# Designing an antibody against a peptidase S74 domain protein

A tryptophan on a strand stands out in a site otherwise built from helices and loops. It belongs to the target, a peptidase S74 domain-containing protein from Actinomycetes. All structures and outcomes here are a structural model's predictions, plausible but untested.

Target: MEPVTPAPASPSAPPPVSGGAEGEPVDGHRVLDAVAALPISTWRYQWEPEGVRHLGPMAQDWQSVIGLGADGRTIPTVDAIGVLLTSVQALERRVRELEGRLGRLTGVPGPPGPGG

Starting antibody Fv: VH: QVQLVQSGAEVKKPGASVKVSCKASGYTFKYSVISWVRQAPGQGIEWMGWIKPIVGIANYAQKVQGRVTMTTDRSTSTAYMDLRSLRSDDTAVYYCARTPIPTRRRPLDEGAMDVWGQGTTVTVSS VL: DVVMTQSPLSLPVTLGQPASISCRSSQSVVNSGGDNTLNWFQQRPGQSPRRLIYKASNRASGVPDRFSGSGSGTDFTLKISRVEAEDVGFYYCMQTLGNTPTFGGGTKVEIK

Predicted complex (target, then binder):
């Protein structure tokens, strides 16, 4: 019976919780698709004065469509920003693709750069 | 008609994996959440996770975290649940169920798990 | 996680008589829109679950009107006004306020 030396513990990444596993790649095309489907309105919380208005998705709709966060009462700001950044990146890729297709139709080379 | 049709019964040995399919028809697949639950013999219903085809995000129950992967194929309107490192206490009937999501065209919220698959019996025995 | 507690666990009833099943959550299940995110399911012997009630009190399509749901916040009730033979089986409540849905433990309804 030989002793076993345990391997040293690896440093752990900062502790994300739940949802996609730690460090999973994100399909920006799908995120953008979800954002396009998300209902947007003006609204207020029941405890807020009648003059208060917010613009955006209701938390329950965010929960149903996106699902990031703990429940259908709040939308975490960090996740909302992440979804927006991912959507901007997906839109930029779509614009570059469309510019390339337009170049092929007009005889001007598309990305990457002129020349042809 | 809205329908969820699951793959057939499976008999597995401990340590193996099982992949259950759930094919949807009669609605636009990406506009729903697919949930997976299981029911051990004589027991209640235990939620295992959900996947949202529109955004591609999944969430798993802590008890099965690390052993389960849920995926979808939007081109075939099919959801999959892959459970690995099977144990005898994984013996259960596995169900998929859908929840429609609100959209800009259909903002109504009509609750959760309105349509269920027929169930897939997975038996894990030595 | 939100814990859902059902009572009774077993409910023997006489045909034609009313039945009542209670479900209590460990915290309010009301979402930011003011809706109770509470569903009721029926599972007949040997069958898949079938949804009866959503948002605490809305009857799903095709569900007989002898089934009704009530309650808000943390306390919910499913009622069957007159039990029929086909109502035998298990009944489950489920909340979806959290990103981790949770079911109650179930109530067995049987004819005595």
């Amino acid at each position: 019976m030989e002793p076993v030396t345990p391997a040293p513990a690896s440093p752990s990444a900062p502790p994300p919780v739940s949802g996609g596993a730690e460090g999973e790649p994100v399909d920006g095309h799908r995120v953008l698709d979800a954002v396009a489907a998300l209902p947007i309105s003006t609204w207020r919380y029941q405890w807020e004065p009648e003059g208060v208005r917010h613009l955006g998705p209701m938390a329950q709709d965010w929960q149903s469509v996106i699902g990031l966060g703990a429940d259908g009462r709040t939308i975490p700001t960090v996740d909302a920003i992440g979804v927006l950044l991912t959507s901007v990146q997906a839109l930029e890729r779509r614009v570059r693709e469309l510019e390339g297709r337009l170049g092929r139709l007009t005889g001007v080379p598309g990305p990457p750069g002129p020349g042809g | 008609q809205v329908q969820l049709v699951q793959s057939g019964a499976e008999v597995k040995k401990p340590g193996a994996s099982v992949k259950v399919s759930c094919k949807a028809s009669g609605y636009t697949f990406k506009y729903s959440v697919i949930s997976w639950v299981r029911q051990a013999p004589g027991q209640g219903i235990e939620w295992m996770g959900w996947i949202k085809p529109i955004v591609g995000i999944a969430n798993y129950a802590q008890k099965v975290q690390g052993r389960v992967t849920m995926t979808t194929d939007r081109s075939t309107s099919t959801a999959y649940m892959d459970l690995r490192s099977l144990r005898s206490d994984d013996t259960a009937v596995y169900y998929c169920a859908r929840t429609p999501i609100p959209t800009r065209r259909r903002p109504l919220d009509e609750g959760a798990m309105d349509v269920w698959g027929q169930g897939t019996t997975v038996t894990v025995s030595s | 996680d939100v814990v859902m507690t059902q009572s009774p666990l077993s409910l023997p009833v006489t045909l034609g008589q009313p039945a009542s099943i209670s479900c209590r959550s460990s915290q309010s299940v009301v979402n930011s829109g003011g809706d109770n995110t509470l569903n009721w399911f029926q599972q007949r012997p040997g069958q898949s679950p079938r949804r009866l009630i959503y948002k605490a009190s809305n009857r799903a399509s095709g569900v007989p009107d002898r089934f009704s749901g009530s309650g808000s916040g943390t306390d919910f009730t499913l009622k069957i006004s007159r039990v029929e033979a086909e109502d035998v089986g298990f009944y489950y409540c489920m909340q979806t306020l959290g990103n981790t849905p949770t079911f109650g433990g179930g109530t067995k309804v049987e004819i005595k």

The prefixes H: and L: mark the antibody's heavy and light chains, each numbered sequentially. Unprefixed residues belong to the target.

## 1. H:Ile54 and L:Leu97

The first round swapped H:isoleucine 54 to valine and L:leucine 97 to methionine. The isoleucine, in CDR-H2, had rested on Asp33 and Ala34; the leucine, in CDR-L3, on Gly72 and Arg73.

The pair was predicted to destabilize the complex greatly, so the start remained the running best. No reliable pose emerged, leaving the cause unclear.

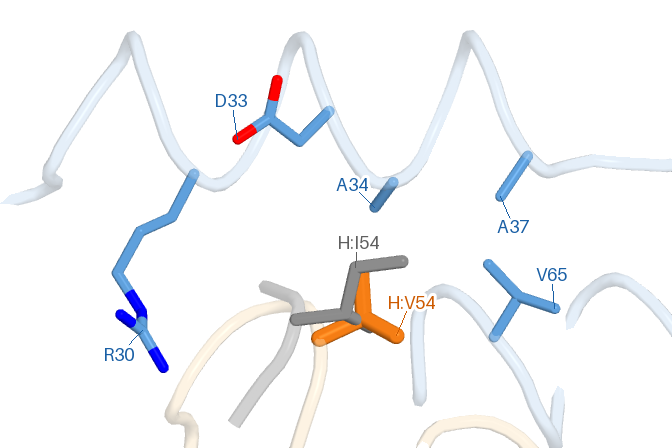
H:isoleucine 54 to valine near Asp33 and Ala34, with the old side chain gray, the new orange and target residues blue. Only one of the repeated predictions is pictured each time, with dashes for its possible hydrogen bonds; the text follows the consensus of the predictions, so the two can differ.

## 2. H:Lys52 and H:Pro102

Next came H:lysine 52 to arginine and H:proline 102 to serine. The lysine had hydrogen-bonded to the backbone of Gln63 and Ser64, while the CDR-H3 proline lay against Asp61, Ser64 and Val65.

Predicted stability hardly moved, and neither swap was kept. Arginine retained those bonds and reached Ile66 and Gly67, but serine only grazed the target and H:Arg74 lost its salt bridge to Asp33. Gains and losses may have cancelled.

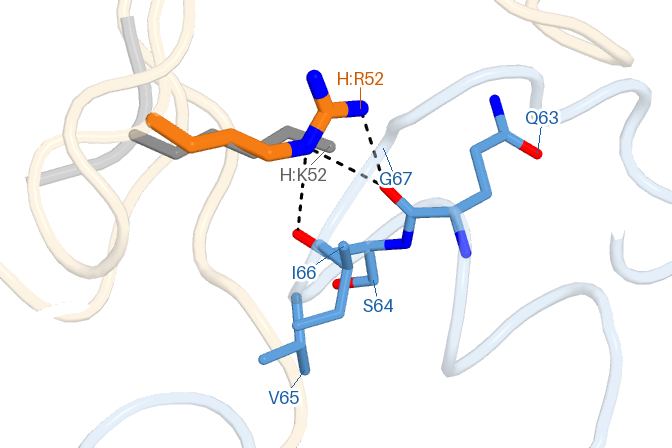
H:lysine 52 to arginine beside the stretch from Gln63 to Gly67.

## 3. H:Pro53 and L:Gly34

This round changed H:proline 53 to glycine and L:glycine 34 to tyrosine. The proline's backbone had bonded to Arg30, and the CDR-L1 glycine had just brushed Gln46.

Together they were predicted to stabilize the complex, giving a new running best. Tyrosine leaned on Gln46. H:Gly53 kept the Arg30 bond, and H:Ile54 and H:Thr72 also bonded to that arginine. A more flexible loop or the added ring could have been responsible.

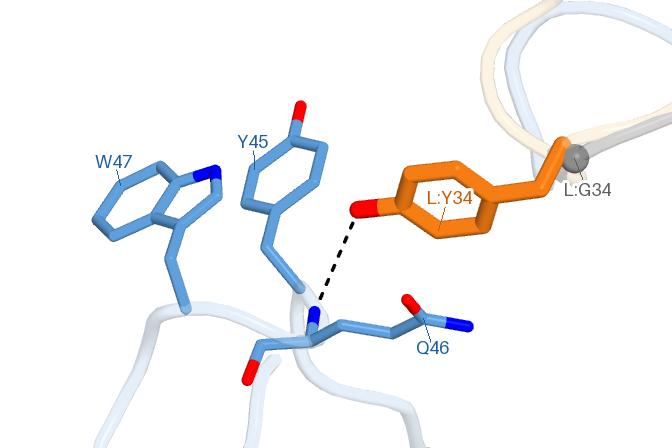
L:glycine 34 to tyrosine with Tyr45, Gln46 and Trp47.

## 4. H:Ile101 and L:Ser28

The swaps were H:isoleucine 101 to aspartate and L:serine 28 to phenylalanine. Isoleucine had covered Ser64 and Val65, and serine had hydrogen-bonded to Arg73.

Severe destabilization was predicted, and both were dropped. Without a trustworthy pose, one could only suspect the cost of putting a charge against valine or of replacing a hydroxyl with a bulky ring.

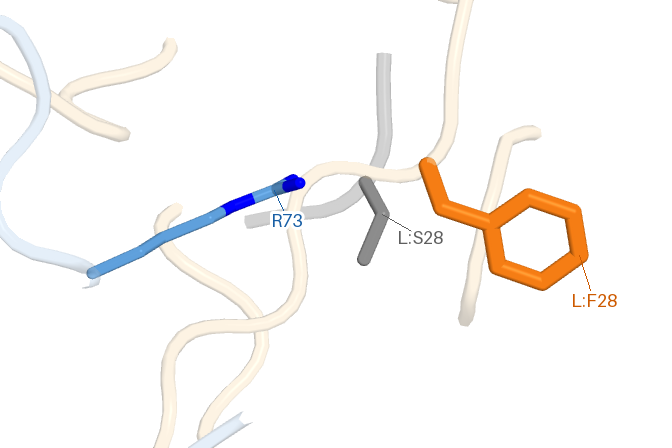
L:serine 28 to phenylalanine near Arg73.

## 5. L:Asn99

A single swap took L:asparagine 99 to phenylalanine. Asparagine had hydrogen-bonded to Gln63 and the backbone of Gly67, Gly69 and Ala70.

The change was predicted to destabilize the complex and was discarded. The ring lay along Gly69, Ala70 and Asp71, but the bonds vanished. This loop's exposed backbone apparently needed a polar partner more than a hydrophobic cover.

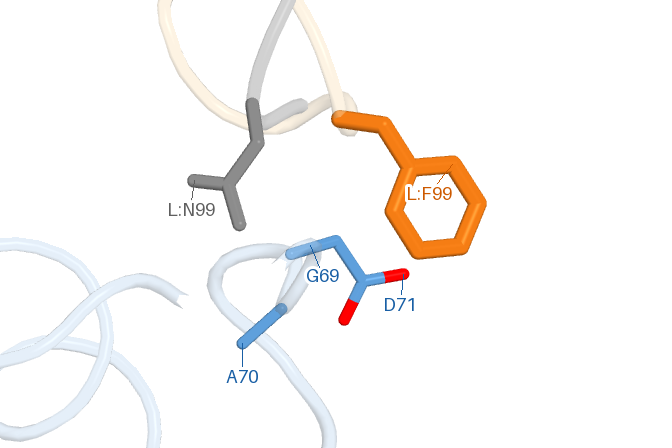
L:asparagine 99 to phenylalanine by Gly69, Ala70 and Asp71, with the old binder laid onto the new pose.

## 6. H:Val55 and L:Tyr34

Here H:valine 55 to isoleucine accompanied L:tyrosine 34 to glycine. Valine had nestled against Val31, Ala34 and Ile66, and tyrosine against Gln46.

The complex was predicted to be about as stable as before, so the running best stood. Isoleucine met the same hydrophobic partners, while glycine made no lasting contact. Either the tyrosine mattered little or the larger isoleucine offset its loss.

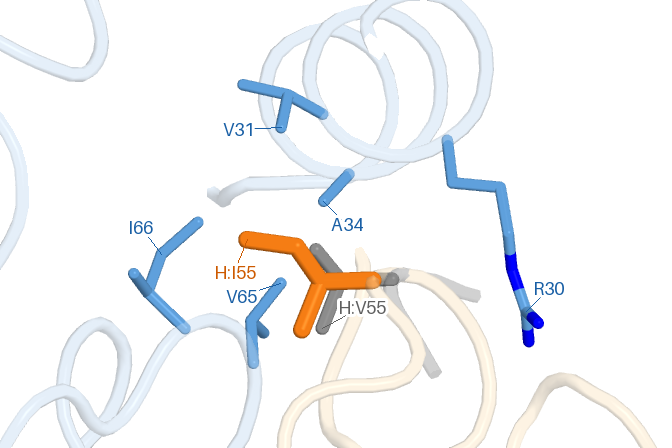
H:valine 55 to isoleucine among Val31, Ala34 and Ile66.

## 7. L:Ser28 and L:Gly33

Within CDR-L1, L:serine 28 to glutamine was paired with L:glycine 33 to proline. Serine had bonded to Arg73, and the glycine's backbone to Gln60.

These swaps were predicted to destabilize the complex sharply and were abandoned. The model found no convincing pose. Proline lacks an amide hydrogen and restricts the backbone, which might have disrupted the loop, though glutamine could also have contributed.

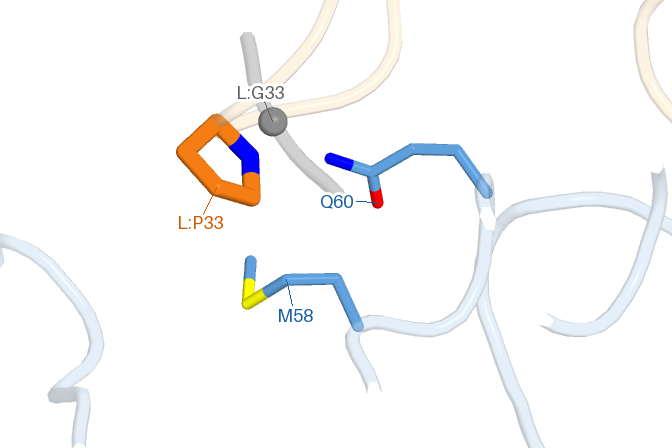
L:glycine 33 to proline near Met58 and Gln60, with the variant laid onto the earlier design's pose.

## 8. H:Gly53 and L:Asn31

The round combined H:glycine 53 to leucine with L:asparagine 31 to glutamine. Glycine had bonded to Arg30 through its backbone, and asparagine had sat against Gln60.

A large loss of stability was predicted, leaving the running best unchanged. The pose was too uncertain to interpret, although either larger side chain might have crowded its loop.

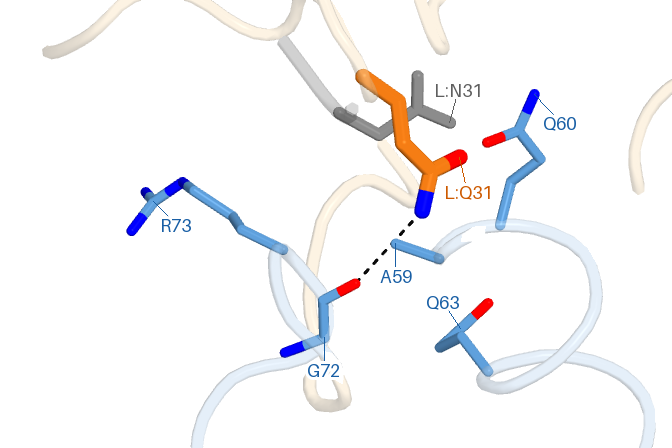
L:asparagine 31 to glutamine near Gln60, Gln63 and Arg73.

## 9. H:Lys52 and L:Ser32

Now H:lysine 52 to arginine returned, alongside L:serine 32 to histidine. Lysine had bonded to the Gln63 backbone. Serine had bonded to Gln60 and the Gly72 backbone while touching Arg73.

The combination was predicted to stabilize the complex and became the running best. Histidine settled among Trp43, Tyr45, Met58, Ala59 and Arg73, bonding to the Ala59 backbone and preserving the Gly72 link. Arginine kept its bond and spread over Ser64, Ile66 and Gly67. A polar ring plausibly suited the partly aromatic pocket, but neither swap was tested alone.

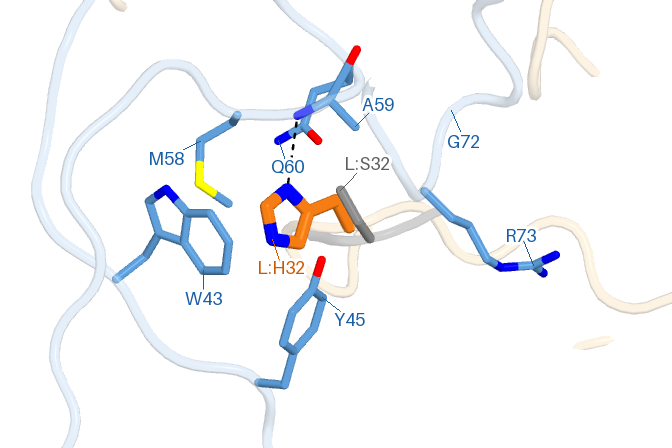
L:serine 32 to histidine among Trp43, Tyr45, Met58, Ala59 and Arg73.

## 10. L:Val30 and L:His32

This round made the swaps L:valine 30 to tyrosine and L:histidine 32 to phenylalanine. Valine's backbone had bonded to Arg73, and histidine had occupied the pocket beside Trp43.

The prediction was a strongly destabilized complex, and neither swap survived. Tyrosine found no stable partner. Phenylalanine touched Arg44, Tyr45 and Met58 but lost the Ala59 and Gly72 bonds, and L:Ser28 released Arg73. The missing ring nitrogens or the tyrosine's bulk may have displaced the loop.

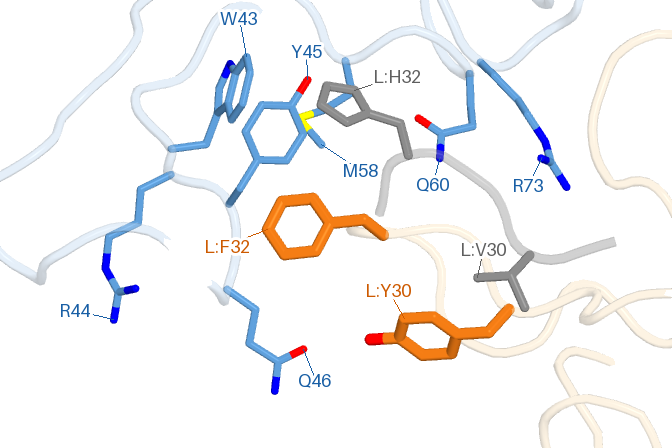
L:histidine 32 to phenylalanine and L:valine 30 to tyrosine near Trp43, Tyr45, Met58 and Arg73.

## 11. H:Arg52 and L:Gly98

The reversion H:arginine 52 to lysine came with L:glycine 98 to proline. Arginine had bonded to the Gln63 backbone and lain across Ser64, Ile66 and Gly67; glycine's backbone had bonded to Gln63.

Predicted stability fell steeply, and the pair was set aside. Proline kept the Gln63 bond, but lysine merely skimmed the surface and L:His32 left Tyr45. Since lysine had served in earlier designs, a stiffened CDR-L3 may have shared the blame.

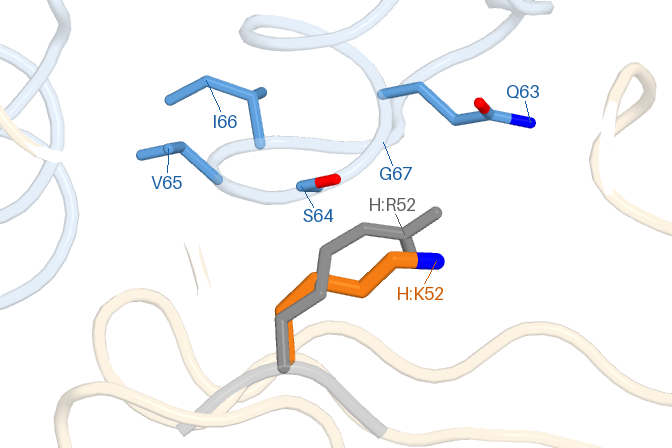
H:arginine 52 to lysine beside Gln63, Ser64, Ile66 and Gly67.

## 12. H:Pro102

The swap H:proline 102 to serine was then tried alone. Proline had been resting on Asp61.

It was predicted neither to stabilize nor to destabilize the complex appreciably, and was not retained. Serine made only glancing contacts, while H:Thr103 replaced H:Arg104 against Ala37. The proline's packing seemed dispensable.

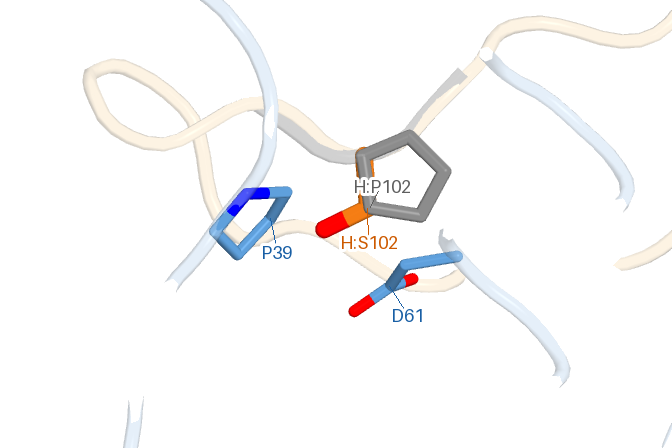
H:proline 102 to serine near Pro39 and Asp61.

## 13. L:Gly98

This round changed only L:glycine 98 to methionine. Glycine had held Gln63 through a backbone hydrogen bond.

Methionine was predicted to stabilize the complex and joined the running best. It preserved that bond and packed against Asp71. Nearby, L:Leu97 bonded to Gly72 and L:Asn99 to Gln63, although L:Ser28 let go of Arg73. The flexible side chain probably added contact while helping to seat CDR-L3.

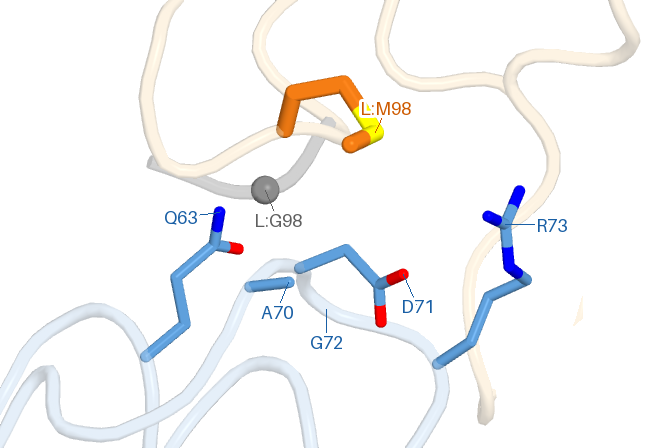
L:glycine 98 to methionine near Gln63, Asp71 and Gly72.

## 14. L:Pro101

The swap here was L:proline 101 to alanine, at a CDR-L3 position with no persistent target contact.

Destabilization was predicted, so proline stayed. Alanine made no lasting contact either, but L:Leu97 lost its bonds to Gln63 and Gly72, even as CDR-L1 regained bonds to Arg73. Proline probably worked indirectly, bracing the loop.

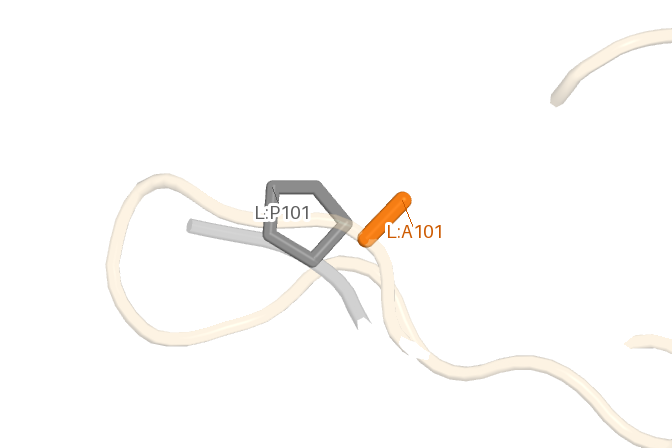
L:proline 101 to alanine, with no target residue close enough to draw.

## What the target wanted

The overall best came from round 13, carrying H:Arg52, H:Gly53, L:His32, L:Tyr34 and L:Met98. It was predicted to form a far more stable complex than the start, with a confidently modelled interface.

Final design: VH: QVQLVQSGAEVKKPGASVKVSCKASGYTFKYSVISWVRQAPGQGIEWMGWIRGIVGIANYAQKVQGRVTMTTDRSTSTAYMDLRSLRSDDTAVYYCARTPIPTRRRPLDEGAMDVWGQGTTVTVSS VL: DVVMTQSPLSLPVTLGQPASISCRSSQSVVNHGYDNTLNWFQQRPGQSPRRLIYKASNRASGVPDRFSGSGSGTDFTLKISRVEAEDVGFYYCMQTLMNTPTFGGGTKVEIK

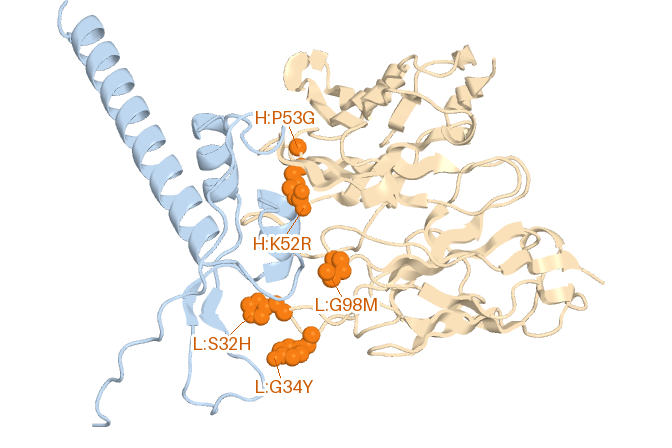
The final complex, with the target pale blue, the binder pale orange and side chains that differ from the start as orange spheres.

On the heavy chain, the predictions favored designs with aliphatic side chains at H:54, H:55 and H:101, against Ala34, Val31 and Val65 respectively. These designs also had a compact residue at H:53, arginine at H:52 along Gln63 to Gly67, and positive charges at H:30 and H:74 facing Asp33. H:102 tolerated serine.

On the light chain, the clearest predicted preferences lay in CDR-L3: methionine at L:98, a hydrogen-bonding amide at L:99 and proline at L:101. The favored design also placed a polar ring, L:His32, beside Trp43 and Tyr45.

The predictions argued against phenylalanine at L:99 and alanine at L:101. More tentatively, because the swaps came in pairs, they disfavored a charge at H:101, proline at L:33 or L:98, phenylalanine at L:32, trimming H:54, replacing L:Leu97, and added bulk at H:53, L:28, L:30 or L:31.